The target is the LIM zinc-binding domain-containing protein from Enterococcus, possibly one domain of it.

Target sequence: MAEERQCYGGQWKVPITPYNRRLYWPPSWIKCDCGELAKQARERKGDRLYANGRYLCNSCHREYEMVYGRNQFILVNENED

Starting binder, an antibody Fv with chains VH and VL: VH: QVQLVQSGAEVKKPGSSVKVSCKASGGTLSIKAVSWVRQAPGQGLEWMGWIRPKYDYPNYAQKFQGRVIITADESSNTAYMELNSLKSEDTAVYYCAKSQNYRDPDGKGLSVDVLAIWGQGTMVTVSS VL: DIVLTQTPLSLPVSLGDQASISCRSSQSLLDSYGNTYLHWYLQKPGQSPKLLIYKGSNRESGVPDRFSGSGSGTDFTLKISRVEAEDLGVYFCSQNLYSPEYTFGAGTKLELK

Modelled complex:
């Protein structure tokens, strides 16, 4: 289930609307289920540095996906269903 | 193992719509992405979009934005793809495919979602 | 947009031959964590695609070891050490560097001479 989480760092406060997404700055860190912080992953995509909406916990290696336009995060689990 | 079974072949007239279903068995679709990929006769593969069924979180390829609607019903473990305003160029086999998430053994890098499990395909023919 | 260029488009072989299929990307498919976003599929006649190789070089479960993937960045190769009749069909490379978008190469048809 996507959940709101405690968020930290580099966030620019702007009104979030369906038509104003490029002005939304996602948090740099979110609170992980293990109690530590999950950091926003940034990577090179082609010629550009890109924040891809993924968050990776350095401690337990849980990975989260941000739901764009919402302050919600999905736990990305293993392949087992 | 998860298996994806799609609805049967359809013949449609131009201007109409089609809705193809993709039912999973042997596991749930819930948090994993389900993509729709089409293949015109004798042609290659074209990704149309995806959804994470549990979160109702669809994403569409730019080419299909505005004509395709991808949905899921978690209770029936079924994903759907609806393509509107059909043209003869939309004649194709439509596949659903479920992502599997692959990560390195050390667990430190990002995982990669890969289309690993495919349905049998649904032929949609658009003719006058 | 990322373009995948497969060569050759048709590869006639005899059974037992080694086959080599190339896929070139217009952009690097490697991220800063070392992941490669290039995958290989086989579509046998009348069937849906099946995943063979993920992340450049990893064989999916159940794929024979005669299939190997290699390459880095922009240039990728799928090799079949000894072609069997079951290996005939169309091979596609695919990429998803900018998830969730997926694109596919045009395909390479592996067929008997």
């Amino acid at each position: 289930m996507a959940e709101e989480r405690q968020c930290y760092g580099g966030q620019w406060k702007v009104p979030i609307t369906p038509y104003n997404r490029r002005l939304y700055w996602p948090p740099s860190w979110i609170k992980c289920d293990c109690g530590e912080l999950a950091k926003q992953a940034r990577e090179r995509k082609g010629d550009r540095l890109y924040a891809n909406g993924r968050y990776l916990c350095n401690s337990c290696h849980r990975e989260y996906e941000m739901v764009y336009g919402r302050n919600q995060f999905i736990l990305v689990n293993e392949n087992e269903d | 193992q998860v298996q994806l079974v799609q609805s049967g072949a359809e013949v449609k007239k131009p201007g109409s719509s089609v809705k193809v279903s993709c039912k999973a068995s042997g596991g749930t679709l819930s948090i994993k992405a389900v993509s729709w990929v089409r293949q015109a006769p004798g042609q290659g593969l074209e990704w149309m979009g995806w959804i994470r069924p549990k979160y109702d979180y669809p994403n569409y390829a730019q080419k299909f934005q505005g004509r395709v609607i991808i949905t899921a019903d978690e209770s029936s473990n079924t994903a759907y793809m609806e393509l509107n305003s059909l043209k003869s160029e939309d004649t194709a086999v439509y596949y659903c495919a479920k992502s599997q998430n692959y990560r390195d053994p050390d667990g430190k890098g990002l995982s990669v979602d890969v289309l690993a499990i495919w349905g049998q395909g649904t032929m949609v023919t658009v003719s006058s | 947009d990322i373009v995948l260029t497969q060569t050759p488009l048709s590869l006639p072989v005899s059974l037992g031959d080694q086959a080599s299929i190339s896929c070139r990307s217009s952009q690097s498919l490697l991220d800063s964590y070392g992941n490669t976003y290039l995958h290989w599929y086989l579509q046998k006649p009348g069937q849906s695609p099946k995943l063979l190789i993920y992340k450049g070089s990893n064989r999916e479960s159940g794929v024979p070891d005669r299939f190997s993937g290699s390459g880095s960045g922009t240039d990728f190769t799928l090799k079949i050490s000894r072609v069997e009749a079951e290996d005939l069909g169309v091979y596609f490379c695919s990429q998803n560097l900018y998830s969730p978008e997926y694109t596919f190469g045009a395909g390479t048809k592996l067929e008997l001479k």

Every structure here is a computed model, and every verdict on binding comes from a predicted score of the interface, not from a measurement. Residues are numbered sequentially along each chain.

Round 1: VH Y55D and VL S32M

Regarding the target, the variant with swaps Y55D in VH and S32M in VL was predicted to be a worse binder than the starting design, which remained the template. Y55, in CDR-H2, had packed against the target's M1, A2 and I74. S32, in CDR-L1, had made only slight contact with the target's R42 and E43. Neither new side chain could be placed with confidence. A likely reason is that a small, charged aspartate cannot replace an aromatic ring beside greasy residues, though the two swaps were not separated.

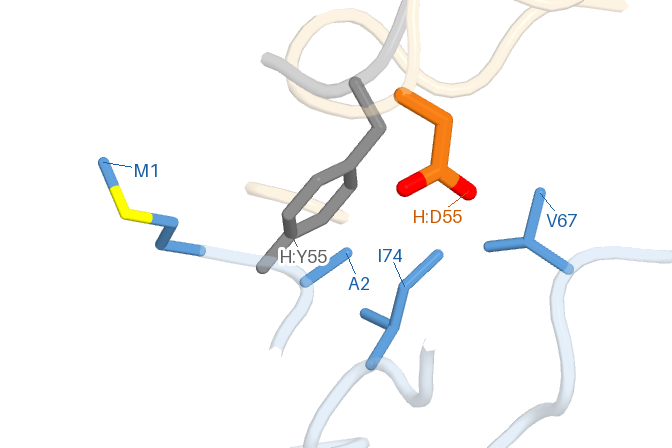
VH Y55D near the target's M1, A2, V67 and I74, with the variant laid onto the earlier pose: old side chain gray, new one orange, target residues blue. In every panel, a dashed line is a polar contact in that particular model; the text follows the consensus of the predictions, so the two can differ.

Round 2: VH R52Y and VH K54I

R52Y and K54I, both in CDR-H2, were predicted to produce looser binding than the template, so neither was kept. R52 had formed a salt bridge with the target's E65 while lying close to the like-charged R54. K54 had only grazed M1. The model gave no reliable position for either replacement. Tyrosine carries no positive charge to pair with E65, which may explain part of the loss.

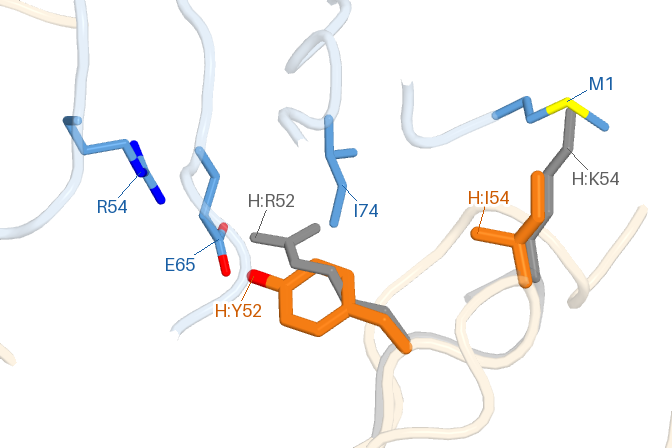
VH R52Y and K54I, laid onto the earlier pose, with the target's M1, R54, E65 and I74.

Round 3: VH Q100S and VH L110T

With Q100S and L110T in place, both in CDR-H3, the target was predicted to be engaged better than by the template, and the pair was carried forward. Position 100 had no steady target contact before or after. At 110, leucine had packed on the target's A41 and R54; threonine kept both and added E63. The pose also shifted: I31 and Y55 of VH now packed on L75, and K32 hydrogen-bonded to N77, while R52 lost its salt bridge with E65. Threonine's smaller, more polar side chain may suit this mixed patch, but the shift makes the cause uncertain.

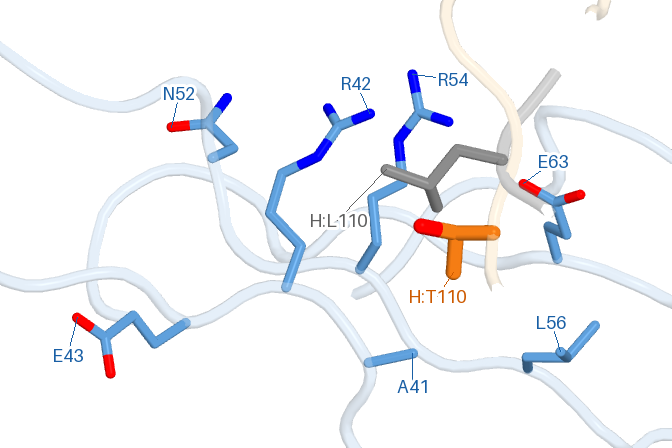
VH L110T with the target's A41, R42, E43, N52, R54, L56 and E63.

Round 4: VH G107M and VH T110P

The swaps G107M and T110P, again in CDR-H3, were expected to raise affinity for the target, and they joined the template. G107 had made no steady contact; M107 packed on the target's H61. T110 had packed on A41, R54 and E63, whereas P110 packed on L56. In the shifted pose, the backbone of VH S111 hydrogen-bonded to R54, and VL Y33 hydrogen-bonded to the backbone of R42, while VL Y37 lost its hydrogen bond to R42. The added nonpolar surface of methionine and proline probably helped, though their shares cannot be divided.

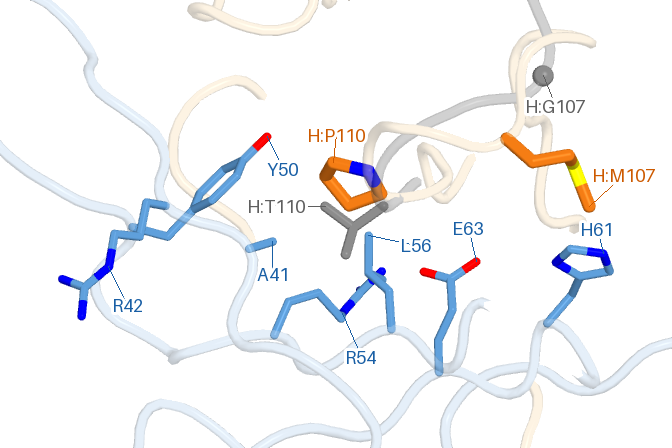
VH G107M and T110P with the target's A41, R42, Y50, R54, L56, H61 and E63.

Round 5: VH Y57V and VH R103H

Predicted binding strength for the variant with Y57V in CDR-H2 and R103H in CDR-H3 seemed lower than for the template, which went on unchanged. Y57 had packed on the target's I74, and V57 made no steady contact. R103 had lightly touched L56, H61 and E63; H103 instead hydrogen-bonded to N77. Valine is smaller than tyrosine and probably could not cover I74, a loss that the new hydrogen bond did not offset.

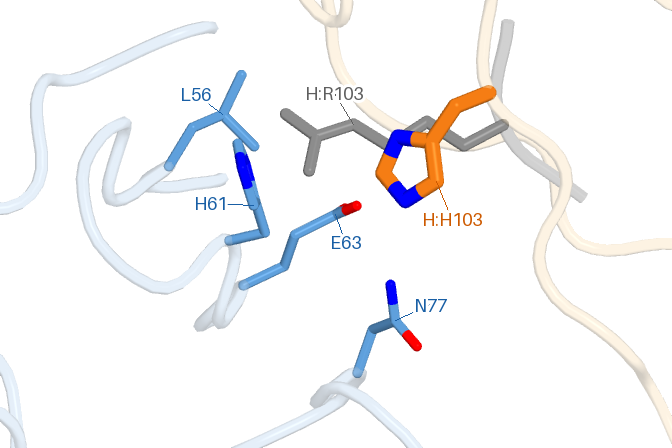
VH R103H with the target's L56, H61, E63 and N77.

Round 6: VH I31Y and VL Y33N

The variant with I31Y in CDR-H1 and Y33N in CDR-L1 was predicted to be a far worse binder than the template, and both swaps were dropped. I31 had packed on the target's L75, V76 and N77; Y31 kept only the first two. Y33 had packed on A41, R42 and E43 and hydrogen-bonded to the backbone of R42. N33 kept just one hydrogen bond, to the backbone of A41. As the pose moved, VH R52 regained its salt bridge with E65, but K32 lost its hydrogen bond to N77. Asparagine lacks the aromatic surface of tyrosine, a plausible part of the loss.

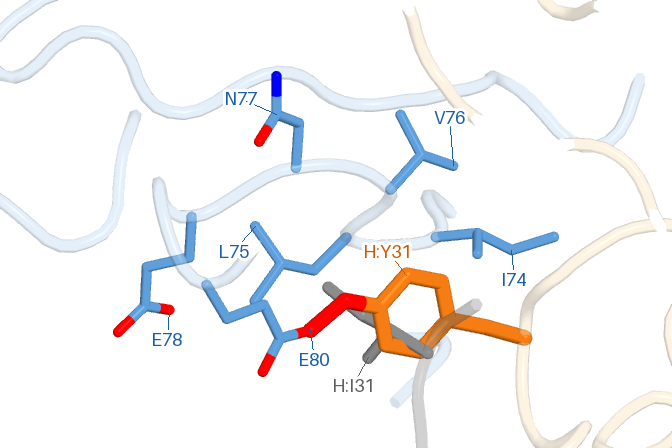
VH I31Y with the target's I74, L75, V76, N77, E78 and E80.

Round 7: VH N101Y and VH R103M

N101Y and R103M, both in CDR-H3, were predicted to produce much looser binding than the template, which was retained. Residue 101 packed on the target's N77 in either form, and M103 touched only H61, and that lightly. The larger changes lay nearby: P110 left L56, S111 lost its backbone hydrogen bond to R54, and D113 lost its salt bridge with R54. VL gained small contacts at G46 and D47. Perhaps the bulkier tyrosine disturbed the loop, but the contacts do not prove it.

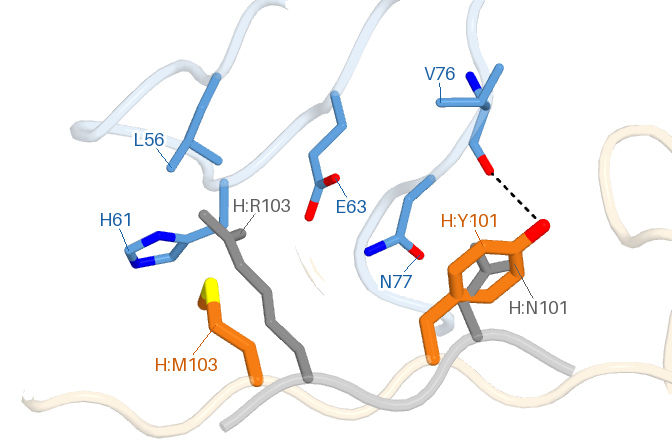
VH N101Y and R103M with the target's L56, H61, E63, V76 and N77.

Round 8: VH I31Q and VL S32Y

With I31Q in CDR-H1 and S32Y in CDR-L1, the target was predicted to be engaged far worse than by the template, so the earlier residues stayed. I31 had packed on the target's L75, V76 and N77, while Q31 reached only V76. S32 had hydrogen-bonded to the backbone of R44; Y32 gave that up and packed on R42, E43 and R44. Polar glutamine is probably a poorer partner for L75 and V76 than isoleucine. R52 of VH regained its salt bridge with E65, yet the prediction still fell.

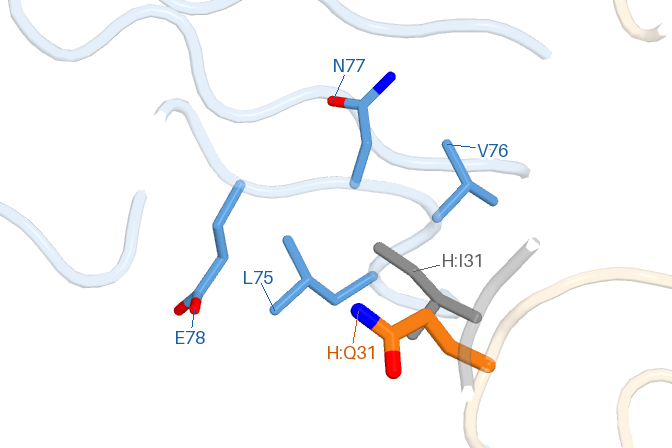
VH I31Q with the target's L75, V76, N77 and E78.

Round 9: VH Y55T and VL Y33W

The swaps Y55T in CDR-H2 and Y33W in CDR-L1 were expected to lower affinity for the target greatly, and the template was left alone. Y55 had packed on the target's M1 and I74 and hydrogen-bonded to the backbone of L75; T55 kept only I74. Y33 had packed on A41, R42 and E43 with a hydrogen bond to the backbone of R42, whereas W33 held only A41. Threonine's small size may account for the lost contact with M1. At position 33, an aromatic ring alone was evidently not enough to preserve the contacts.

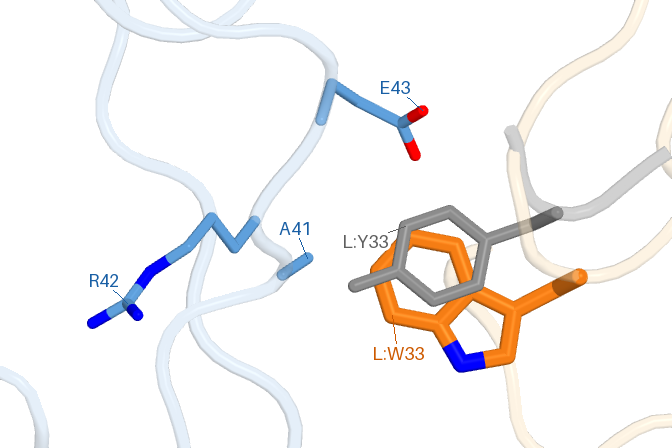
VL Y33W with the target's A41, R42 and E43.

Round 10: VH R52K and VH Y55F

Predicted binding strength for the variant with R52K and Y55F, both in CDR-H2, seemed far lower than for the template, which was kept. R52 had packed on the target's V76 near the like-charged R54. Y55 had packed on M1 and I74 and hydrogen-bonded to the backbone of L75. Neither replacement settled into a trustworthy position. Phenylalanine has no hydroxyl, so it could not make tyrosine's side-chain hydrogen bond, which may have mattered even though the ring remained.

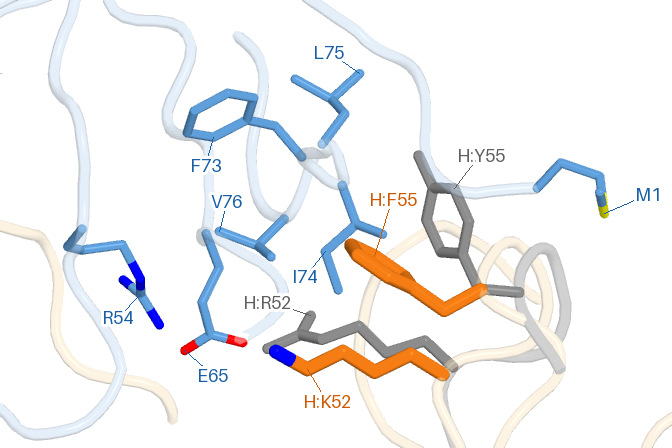
VH R52K and Y55F, laid onto the earlier pose, with the target's M1, R54, E65, F73, I74, L75 and V76.

Round 11: VH D113E and VL D31T

The variant with D113E in CDR-H3 and D31T in CDR-L1 was predicted to be a better binder than the template, and it became the new one. E113 kept the salt bridge that D113 had made with the target's R54, though it also came near the like-charged E65. D31 had sat against E43, another acid; T31 hydrogen-bonded to E43 and packed on E43 and K45. VL N35 and Y37 also gained hydrogen bonds to E43, while the backbone of VH S111 lost its bond to R54. Relief of the repulsion at E43 is a reasonable explanation, but the swaps were not tested apart.

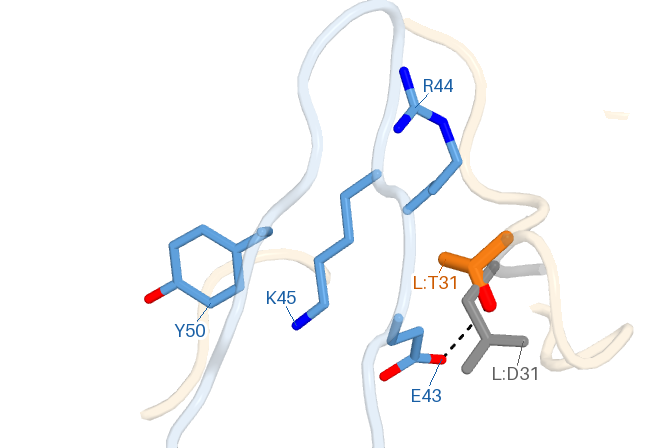
VL D31T with the target's E43, R44, K45 and Y50.

Round 12: VH K54Y and VH R103H

K54Y in CDR-H2 and R103H in CDR-H3 were predicted to produce much looser binding than the template, and neither was adopted. K54 had barely met the target's M1, while Y54 packed on I74. R103 had formed a salt bridge with E63; H103 replaced it with a hydrogen bond and packed on E78. The pose shifted, and VH I31 exchanged L75, V76 and N77 for I74. Histidine usually carries less positive charge than arginine, so a weaker pairing with E63 may have contributed.

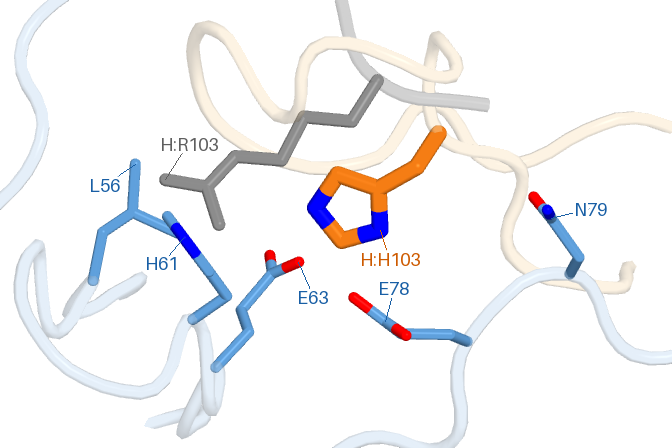
VH R103H with the target's L56, H61, E63, E78 and N79.

Round 13: VH K54R and VH Y55V

With K54R and Y55V in place, both in CDR-H2, the target was predicted to be engaged worse than by the template, which carried on. R54 of VH, like K54, made only faint contact with the target's M1. Y55 had packed on M1, A2 and I74 and hydrogen-bonded to the backbone of L75; V55 merely brushed V67, R70 and I74. In the shifted pose, I31 lost its packing on L75, V76 and N77, although R52 regained its salt bridge with E65. Valine is nonpolar but small, and it cannot form tyrosine's side-chain hydrogen bond.

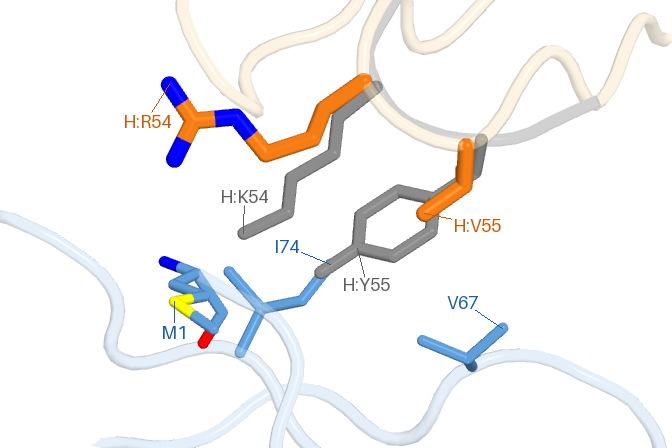
VH K54R and Y55V with the target's M1, V67 and I74, the old binder laid onto the new pose.

Round 14: VH I31F and VH E113W

The swaps I31F in CDR-H1 and E113W in CDR-H3 were expected to lower affinity for the target sharply, and both were set aside. I31 had packed on the target's L75, V76 and N77. E113 had held a salt bridge with R54 despite lying near E65. The model could not settle either new side chain. Tryptophan has no negative charge to pair with R54, a likely contributor to the loss.

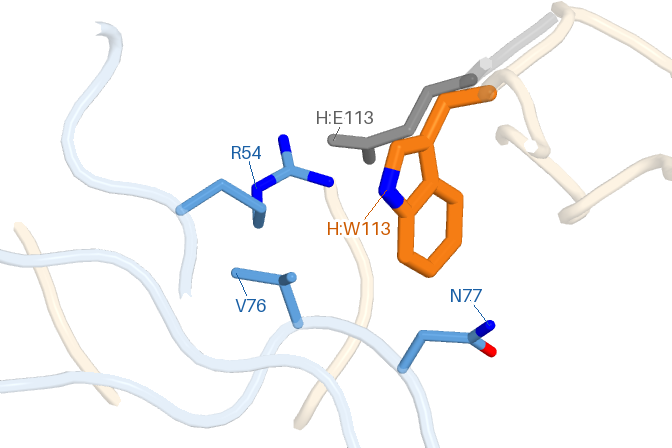
VH E113W, laid onto the earlier pose, with the target's R54, V76 and N77.

Round 15: VH P110S and VL Y33N

Predicted binding strength for the variant with P110S in CDR-H3 and Y33N in CDR-L1 seemed far lower than for the template, which was not altered. P110 had packed on the target's A41, R54 and L56. Y33 had packed on A41, R42 and E43 and hydrogen-bonded to the backbone of R42. No dependable placement emerged for serine or asparagine. Both are smaller and more polar than the residues they replaced, so lost packing around A41 is a fair inference.

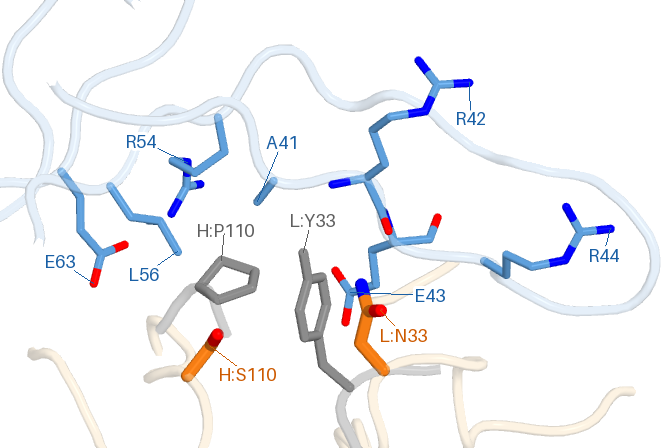
VH P110S and VL Y33N, laid onto the earlier pose, with the target's A41, R42, E43, R44, R54, L56 and E63.

Round 16: VL T31K and VL L97K

The variant with T31K in CDR-L1 and L97K in CDR-L3 was predicted to be a worse binder than the template, so T31 and L97 stayed. T31 had hydrogen-bonded to the target's E43 and packed on E43 and K45; K31 formed a salt bridge with E43 but lost K45. L97 had packed on K45 and hydrogen-bonded to it through its backbone, whereas K97 only skimmed E43. S32 also lost its backbone-to-backbone hydrogen bond with R44. Adding positive charge near K45 and R44 may have cost more than the new salt bridge returned.

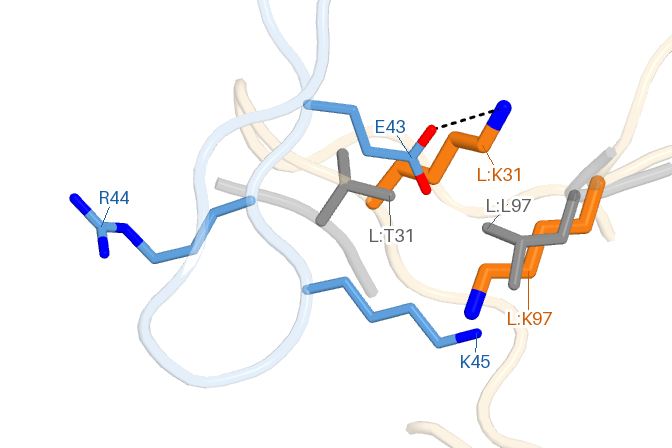
VL T31K and L97K with the target's E43, R44 and K45.

The best design

The best design was the template from round 11, predicted to bind far better than the start. It carries Q100S, G107M, L110P and D113E in VH, and D31T in VL.

Final binder: VH: QVQLVQSGAEVKKPGSSVKVSCKASGGTLSIKAVSWVRQAPGQGLEWMGWIRPKYDYPNYAQKFQGRVIITADESSNTAYMELNSLKSEDTAVYYCAKSSNYRDPDMKGPSVEVLAIWGQGTMVTVSS VL: DIVLTQTPLSLPVSLGDQASISCRSSQSLLTSYGNTYLHWYLQKPGQSPKLLIYKGSNRESGVPDRFSGSGSGTDFTLKISRVEAEDLGVYFCSQNLYSPEYTFGAGTKLELK

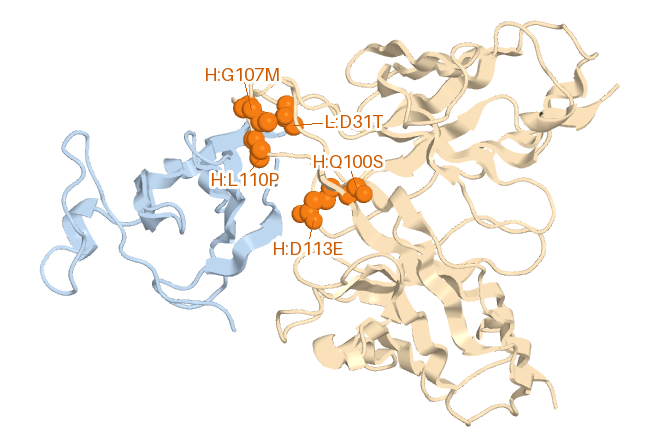
The whole final complex, with the target pale blue, the binder pale orange, and the side chains that differ from the start shown as orange spheres.

What this target wants from a binder

The predictions favor a greasy, partly aromatic VH surface against the target's M1, I74, L75 and V76. Y55 looks the most demanding position: aspartate, threonine, phenylalanine and valine all appeared in losing pairs, which suggests that both its ring and its hydroxyl matter. I31 also seems best kept, since tyrosine, glutamine and phenylalanine each came with a large loss. Y57 probably adds useful cover over I74.

Charge should be matched to the target. The models favor an acid at VH 113 facing R54, and arginine at 103 near E63. The salt bridge between VH R52 and E65 is less telling, because it returned in several losing variants. In CDR-H3, M107 on H61 and P110 by A41, R54 and L56 accompanied gains, though never in isolation.

On VL, the predictions favor Y33 beside A41 and R42, a small polar T31 rather than an acid at E43, and a nonpolar L97 against K45. The patterns to avoid are acids facing E43, added lysines near K45, and small or polar replacements for the packing residues. Because every round paired two swaps, these remain leads for single-swap tests, not settled rules.